# Reading an antibody interface with a nucleotidyltransferase

The target is a nucleotidyltransferase from *Phaeodactylibacter xiamenensis*.

Target sequence: MQLKQQHIDIIQRYFSQQPVKRAYLFGSYAKAEADANSDVDILVDLEYKEGIGLLFIEMQLALEDLLKKKVDLVSTKALSKHIAPLIEKDKRLIYEK

Starting antibody Fv, numbered sequentially along each chain: VH: EVQLVESGGGLVQPGKSLKLSCEASGFLFEYKSMHWVRQAPGRGLESVAYINPDGSNKKYADAVKGRFTVSRDNAKNLLFLQMNILKSEDTAMYYCARDIMMLDYWGQGTMVTVSS VL: DIQMTQSPSSLPASLGDRVTINCQASQDIGEYLNWYQQKPGKAPKLLIYYANILQDGVPSRFSGSGSGRDSSFTISSLESEDIGSYYCQQSYEELYTFGPGTKLEIK

In silico complex, binder last:
Amino acid sequence: MQLKQQHIDIIQRYFSQQPVKRAYLFGSYAKAEADANSDVDILVDLEYKEGIGLLFIEMQLALEDLLKKKVDLVSTKALSKHIAPLIEKDKRLIYEK
Amino acid sequence: EVQLVESGGGLVQPGKSLKLSCEASGFLFEYKSMHWVRQAPGRGLESVAYINPDGSNKKYADAVKGRFTVSRDNAKNLLFLQMNILKSEDTAMYYCARDIMMLDYWGQGTMVTVSS
Amino acid sequence: DIQMTQSPSSLPASLGDRVTINCQASQDIGEYLNWYQQKPGKAPKLLIYYANILQDGVPSRFSGSGSGRDSSFTISSLESEDIGSYYCQQSYEELYTFGPGTKLEIK
């Protein structure tokens, strides 16, 4: 199952109003292996802003509300060297500023 | 809890100025676009102004261009509307509203009456 | 500017009726269309965004549909608390514009 275009449009529009440079789908939705209960896994490349930690939490909660789905929002700066190659393999660009 | 509280409305004569304020609380105001929307008595909703999070992008309805200026003070969680050269057709309830792709929270409004 | 129209402008209806309000944009706005309810003396309240997504706390008897230039809003079975004015609003451009409104009344 792929993510619906409606949800992609919402993600793109939401991020256009946020300090986000790029965003990628990864995980089961990026591989078209998701089911109705799958999390939406989103990798973001952020602009630096003071107070970014609170904004990050707010963005995840806002996307969950907007999409009516559980969202796992991950920053590129938070990737471990062990996980980053796995995400790089499957990620799909969905937003660029 | 998200709250938006407008103030600064009142009775003014045509050609005079007013400055409206909107105080925001319960959310990260500096990361939200904001709008001013007005409603003349017995009439529909009319957009007045838009301002993006850092204030670098502003849009105005044609009816108010050159007379009204939207601004924000993110350190104080305040949104402003400077209204110059007021006309009788500017008589309306003025609302501020939060934008997260739609206007999800609105204040209760402040009334501006422009009458000689 | 994107101009929005609504029909009808006034809608007398009976309790239990299925009610439909139509909205048209002057250009293609995709699904960037929202619906608001306004009770007399109150601020508007968001009901539906992105053409068909219900805001939390909005009863399931409300629904929306549409894409491109044409959208509609439906109340499946009118209740007395649904009396008020209804506005469509495009969110395709940064300055959001509203339809002229539909006043829903019990006849």

Every structure and outcome here is a computational prediction, with no experiment to confirm it.

## Round 1: Heavy-chain Y31W + light-chain D56A

Predicted affinity holds steady with heavy-chain Y31W + light-chain D56A. Tryptophan still rests against target P19, K49 and L55 but loses tyrosine's hydrogen bond to the E50 backbone. Alanine removes both a salt bridge to target K68 and a likely repulsion from D65, which may offset each other. Neither change is kept.

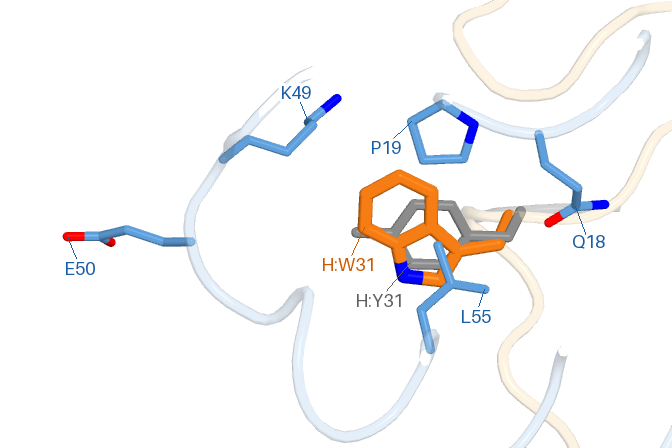
Heavy-chain Y31W, with the old side chain gray, the new one orange, and target P19, K49, E50 and L55 blue. Only one of the repeated predictions is pictured each time, with dashes for its possible hydrogen bonds; some don't hold up in repeat predictions, and the text doesn't count them.

## Round 2: Light-chain Y96E

Light-chain Y96E leaves the modelled interaction about as strong as before. Tyrosine hydrogen-bonds to target R13, whereas the shorter glutamate finds no lasting partner despite its complementary charge. That bond appears dispensable, and the starting sequence remains the working design.

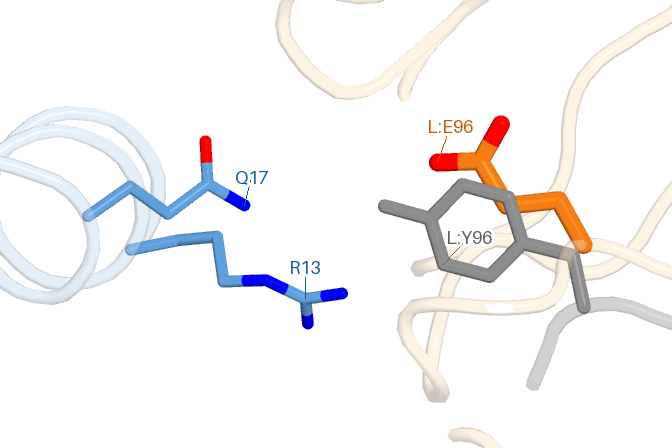
Light-chain Y96E beside target R13 and Q17.

## Round 3: Heavy-chain M102R

With heavy-chain M102R, predicted affinity increases. This CDR-H3 methionine only grazes target L66. Arginine lies against that leucine and forms a salt bridge with D65 on the same helix. Its long stem and charged tip seem to suit the mixed surface, despite the positive target K68 nearby. M102R enters the working design.

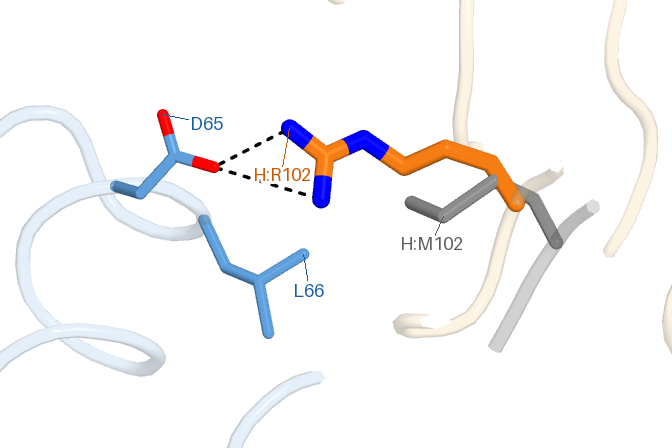
Heavy-chain M102R with target D65 and L66.

## Round 4: Heavy-chain K32N + light-chain I53S

The modelled interaction gets much weaker with heavy-chain K32N + light-chain I53S. In CDR-H1, asparagine gives up the salt bridge to target E58. In CDR-L2, serine loses isoleucine's contact with target Q6 and only brushes K68. The antibody also shifts on the target. Either loss could be responsible, and both changes are dropped.

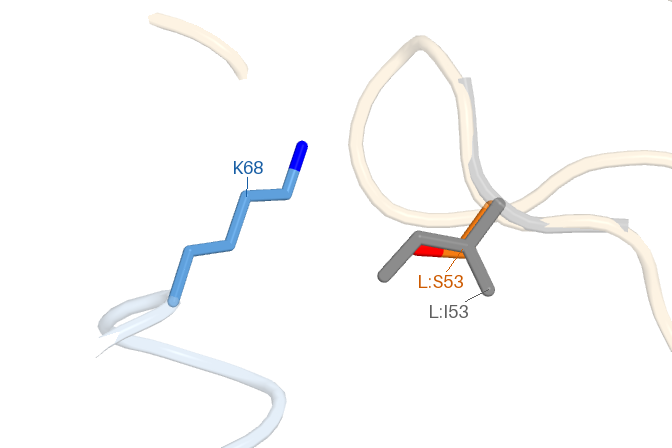
Light-chain I53S near target K68, with the old binder overlaid on the new pose.

## Round 5: Heavy-chain R102V + light-chain S91E

Heavy-chain R102V + light-chain S91E sharply decreases predicted affinity. Valine loses arginine's contacts with target D65 and L66. Glutamate hydrogen-bonds to target R13, but through its backbone, which requires no acidic side chain. Round 3 suggests that losing arginine hurts, although S91E may contribute. The working design stands.

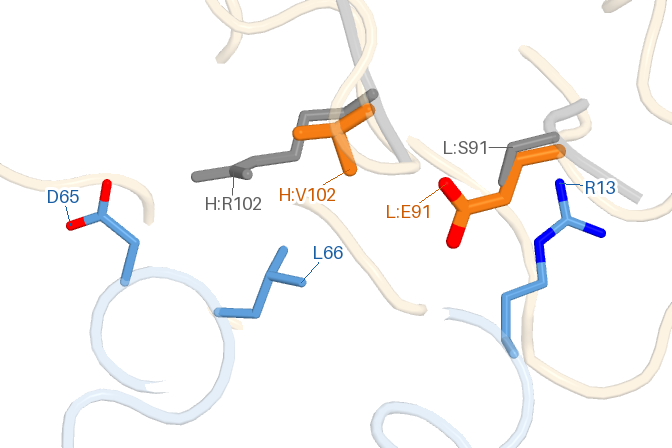
Heavy-chain R102V + light-chain S91E with target R13, D65 and L66.

## Round 6: Heavy-chain D99E

Predicted affinity barely moves with heavy-chain D99E. Aspartate has no stable target contact here, while the longer glutamate reaches target Q17 with a hydrogen bond. Meanwhile, heavy-chain Y31 loses contact with target L54 and E58, possibly cancelling the gain. Aspartate stays.

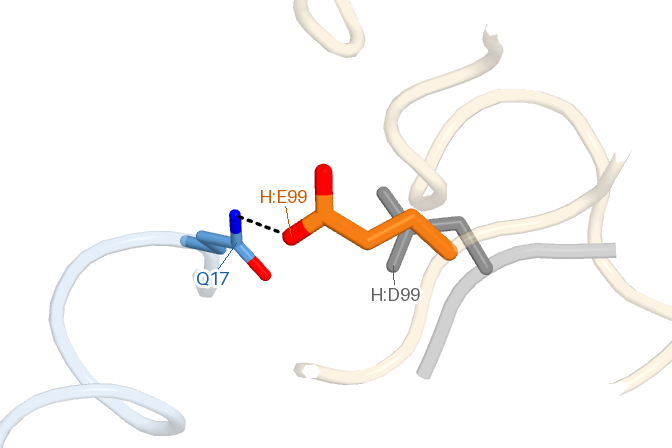
Heavy-chain D99E beside target Q17.

## Round 7: Heavy-chain M101Q

Heavy-chain M101Q makes the modelled interaction far weaker. Methionine nestles among target I10, R13, Y14 and L66, a largely hydrophobic patch of helical residues. Glutamine is similar in size, but its polar amide is probably costly to bury there. This variant cannot be placed reliably on the target, so its contacts are unknown. It is discarded.

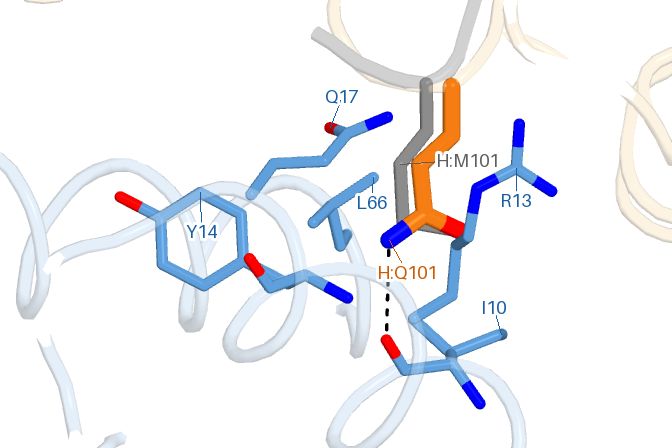
Heavy-chain M101Q with target I10, R13, Y14 and L66.

## Round 8: Light-chain Y32F + N52E

Light-chain Y32F + N52E has little effect on predicted affinity. Phenylalanine lies against target R13 as tyrosine does, suggesting that the ring suffices without a hydroxyl. Glutamate preserves asparagine's hydrogen bond to target Q6. Neither change is carried forward.

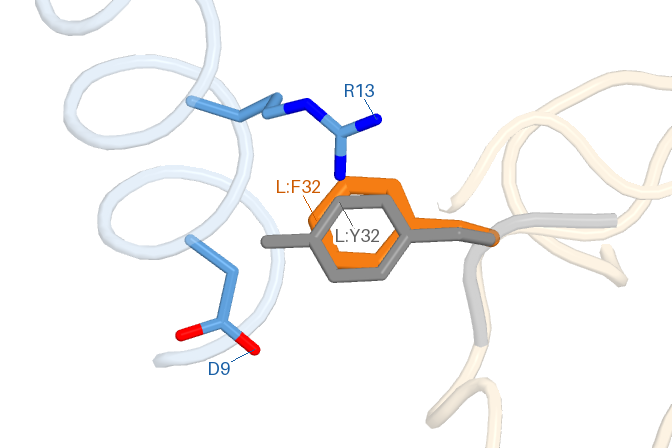
Light-chain Y32F near target D9 and R13.

## Round 9: Heavy-chain I100V + M101I

The modelled interaction gets stronger with heavy-chain I100V + M101I. The smaller V100 keeps target Y14 but lets go of L66. I101 retains methionine's target partners, I10, R13, Y14 and L66, and its backbone now hydrogen-bonds to Q17. Farther off, the backbone of heavy-chain L28 gains a hydrogen bond to target E58.

The pair may seat CDR-H3 better while keeping it hydrophobic, though neither change can be credited alone. Both join the working design.

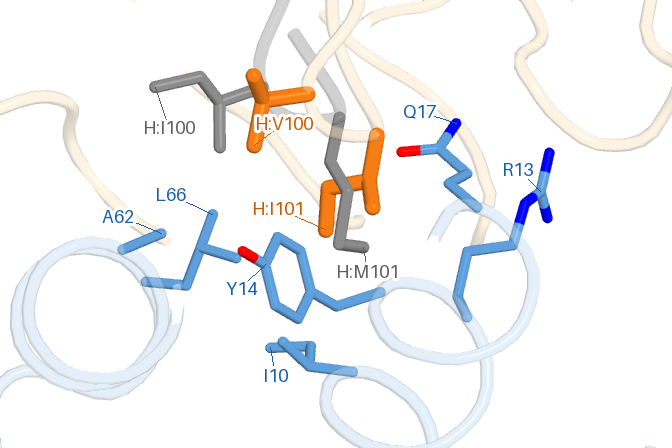
Heavy-chain I100V + M101I among target I10, R13, Y14, Q17 and L66.

## Round 10: Heavy-chain P53L + V100F

Predicted affinity decreases steeply with heavy-chain P53L + V100F. Leucine in CDR-H2 presses against target Q17, which proline hardly reaches, and phenylalanine adds target A62 and L66 to the Y14 contact. However, heavy-chain L28 loses its contact with target L55 and its hydrogen bond to E58. The added bulk may disturb the fit elsewhere, so extra local contact need not help. The pair is rejected.

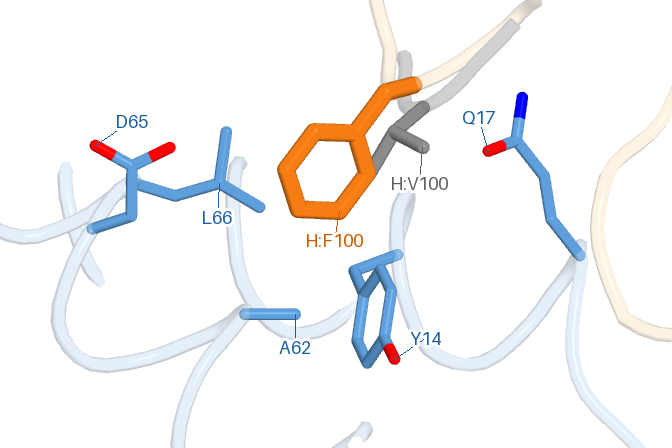
Heavy-chain V100F with target Y14, A62 and L66.

## Round 11: Light-chain I53R

With light-chain I53R, the modelled interaction gets weaker. Isoleucine simply leans on target Q6. Arginine also reaches target I10 and hydrogen-bonds to Q6 and the backbones of L66 and L67. Yet heavy-chain I101 loses target I10, and light-chain Y49 loses its bond to the target D65 backbone. Arginine may intrude on the hydrophobic patch. Isoleucine remains.

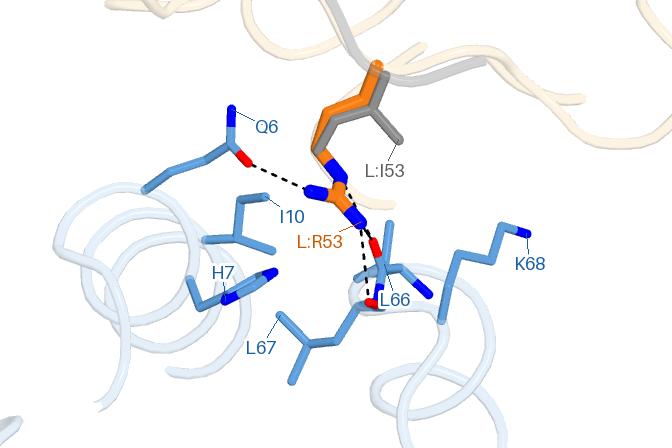
Light-chain I53R among target Q6, I10, L66 and L67.

## Round 12: Heavy-chain E30Q

Heavy-chain E30Q increases predicted affinity. Neither residue at this CDR-H1 position touches the target consistently, and light-chain Y49 loses its bond to the target D65 backbone, so the contacts do not explain the gain. Removing a negative charge might ease longer-range repulsion from target E50. The working design takes up E30Q.

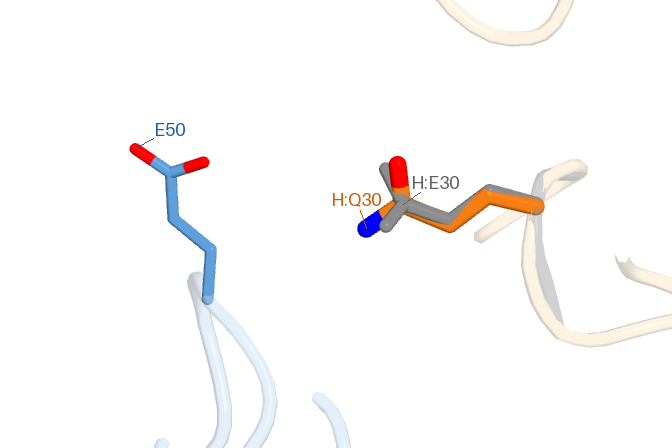
Heavy-chain E30Q and target E50.

## Round 13: Heavy-chain Y31F

Predicted affinity decreases with heavy-chain Y31F. Tyrosine sits against target P19, K49 and L55 and hydrogen-bonds to Q18 and E50. Phenylalanine makes neither bond and moves toward target L54 and E58, while heavy-chain L28 and I101 lose contacts.

The missing E50 bond alone is a doubtful explanation, since tryptophan also lacks it in round 1. The wider rearrangement may matter more. Tyrosine is retained.

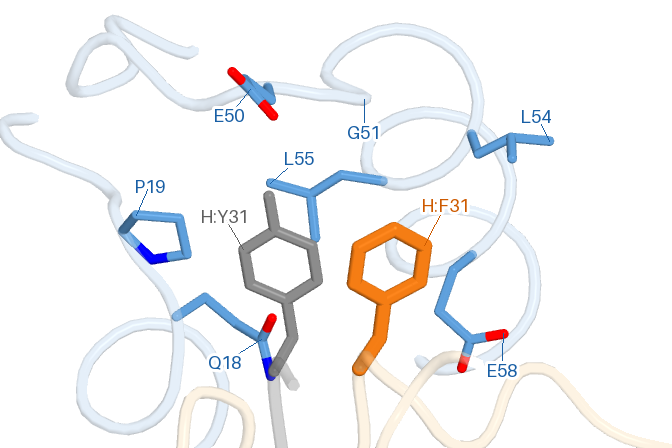
Heavy-chain Y31F with target Q18, P19, E50, L54, L55 and E58.

## Round 14: Heavy-chain V100E + light-chain L54A

Heavy-chain V100E + light-chain L54A weakens the modelled interaction. Glutamate still meets target Y14, and alanine, like leucine, only skims target K68. However, heavy-chain D99 and I101 lose the hydrogen bonds they now make to target Q17, and I101 slips off target I10. A charge beside the hydrophobic patch plausibly unsettles CDR-H3, though L54A could share responsibility. Neither is kept.

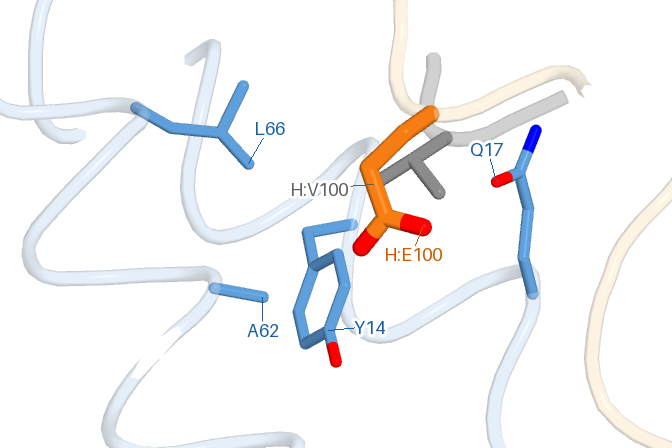
Heavy-chain V100E near target Y14, Q17, A62 and L66.

## Round 15: Light-chain E31Q

Light-chain E31Q leaves predicted affinity essentially unchanged. This CDR-L1 glutamate lies near the similarly charged target D9, while glutamine makes no persistent contact. Any repulsion there seems minor, and the change is not adopted.

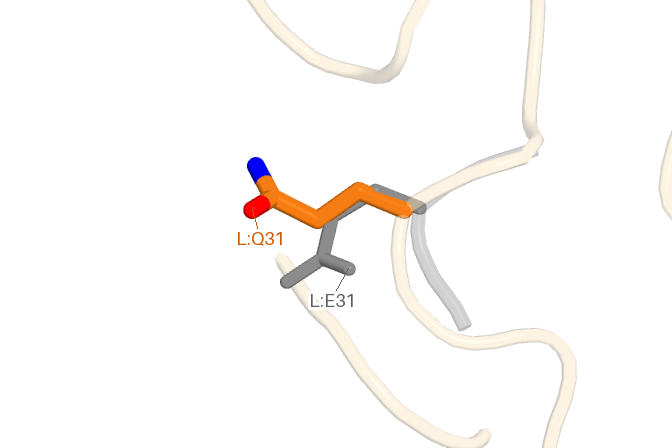
Light-chain E31Q, with no target residue close enough to draw.

## The resulting design

The best design carries heavy-chain E30Q + I100V + M101I + M102R with the original light chain. Its interface is confidently predicted, and its modelled interaction is far stronger than at the start.

Final sequence: VH: EVQLVESGGGLVQPGKSLKLSCEASGFLFQYKSMHWVRQAPGRGLESVAYINPDGSNKKYADAVKGRFTVSRDNAKNLLFLQMNILKSEDTAMYYCARDVIRLDYWGQGTMVTVSS VL: DIQMTQSPSSLPASLGDRVTINCQASQDIGEYLNWYQQKPGKAPKLLIYYANILQDGVPSRFSGSGSGRDSSFTISSLESEDIGSYYCQQSYEELYTFGPGTKLEIK

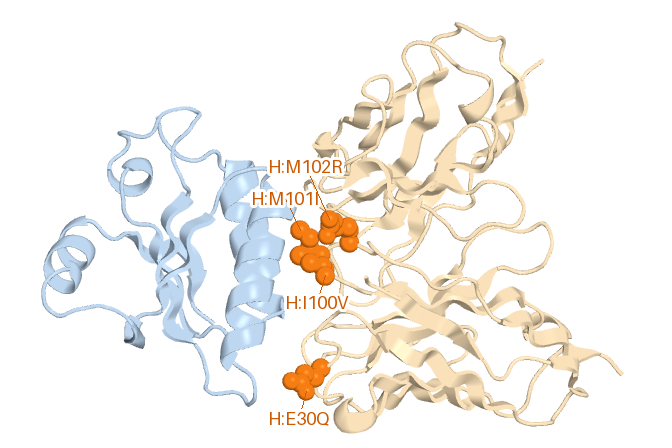
The final complex, with the target pale blue, the binder pale orange and the changed side chains as orange spheres.

## What this target wants from a binder

The predictions favor a compact, hydrophobic stretch of CDR-H3, with heavy-chain V100 on target Y14 and heavy-chain I101 among target I10, R13, Y14 and L66. Next to them, they favor heavy-chain R102 paired with target D65.

In CDR-H1, the preferred arrangement has neutral heavy-chain Q30 and keeps L28 against target L54 and L55, heavy-chain Y31 against target P19 and K49, and heavy-chain K32 opposite target E58. Light-chain Y32, Y49 and Y50 supply aromatic contacts, the last two untested, and light-chain I53 covers target Q6.

The predictions argue against glutamine at heavy-chain 101, phenylalanine at heavy-chain 31 and arginine at light-chain 53. Less certainly, because the evidence comes from paired changes, they also discourage bulk or negative charge at heavy-chain 100 and removal of either heavy-chain salt bridge.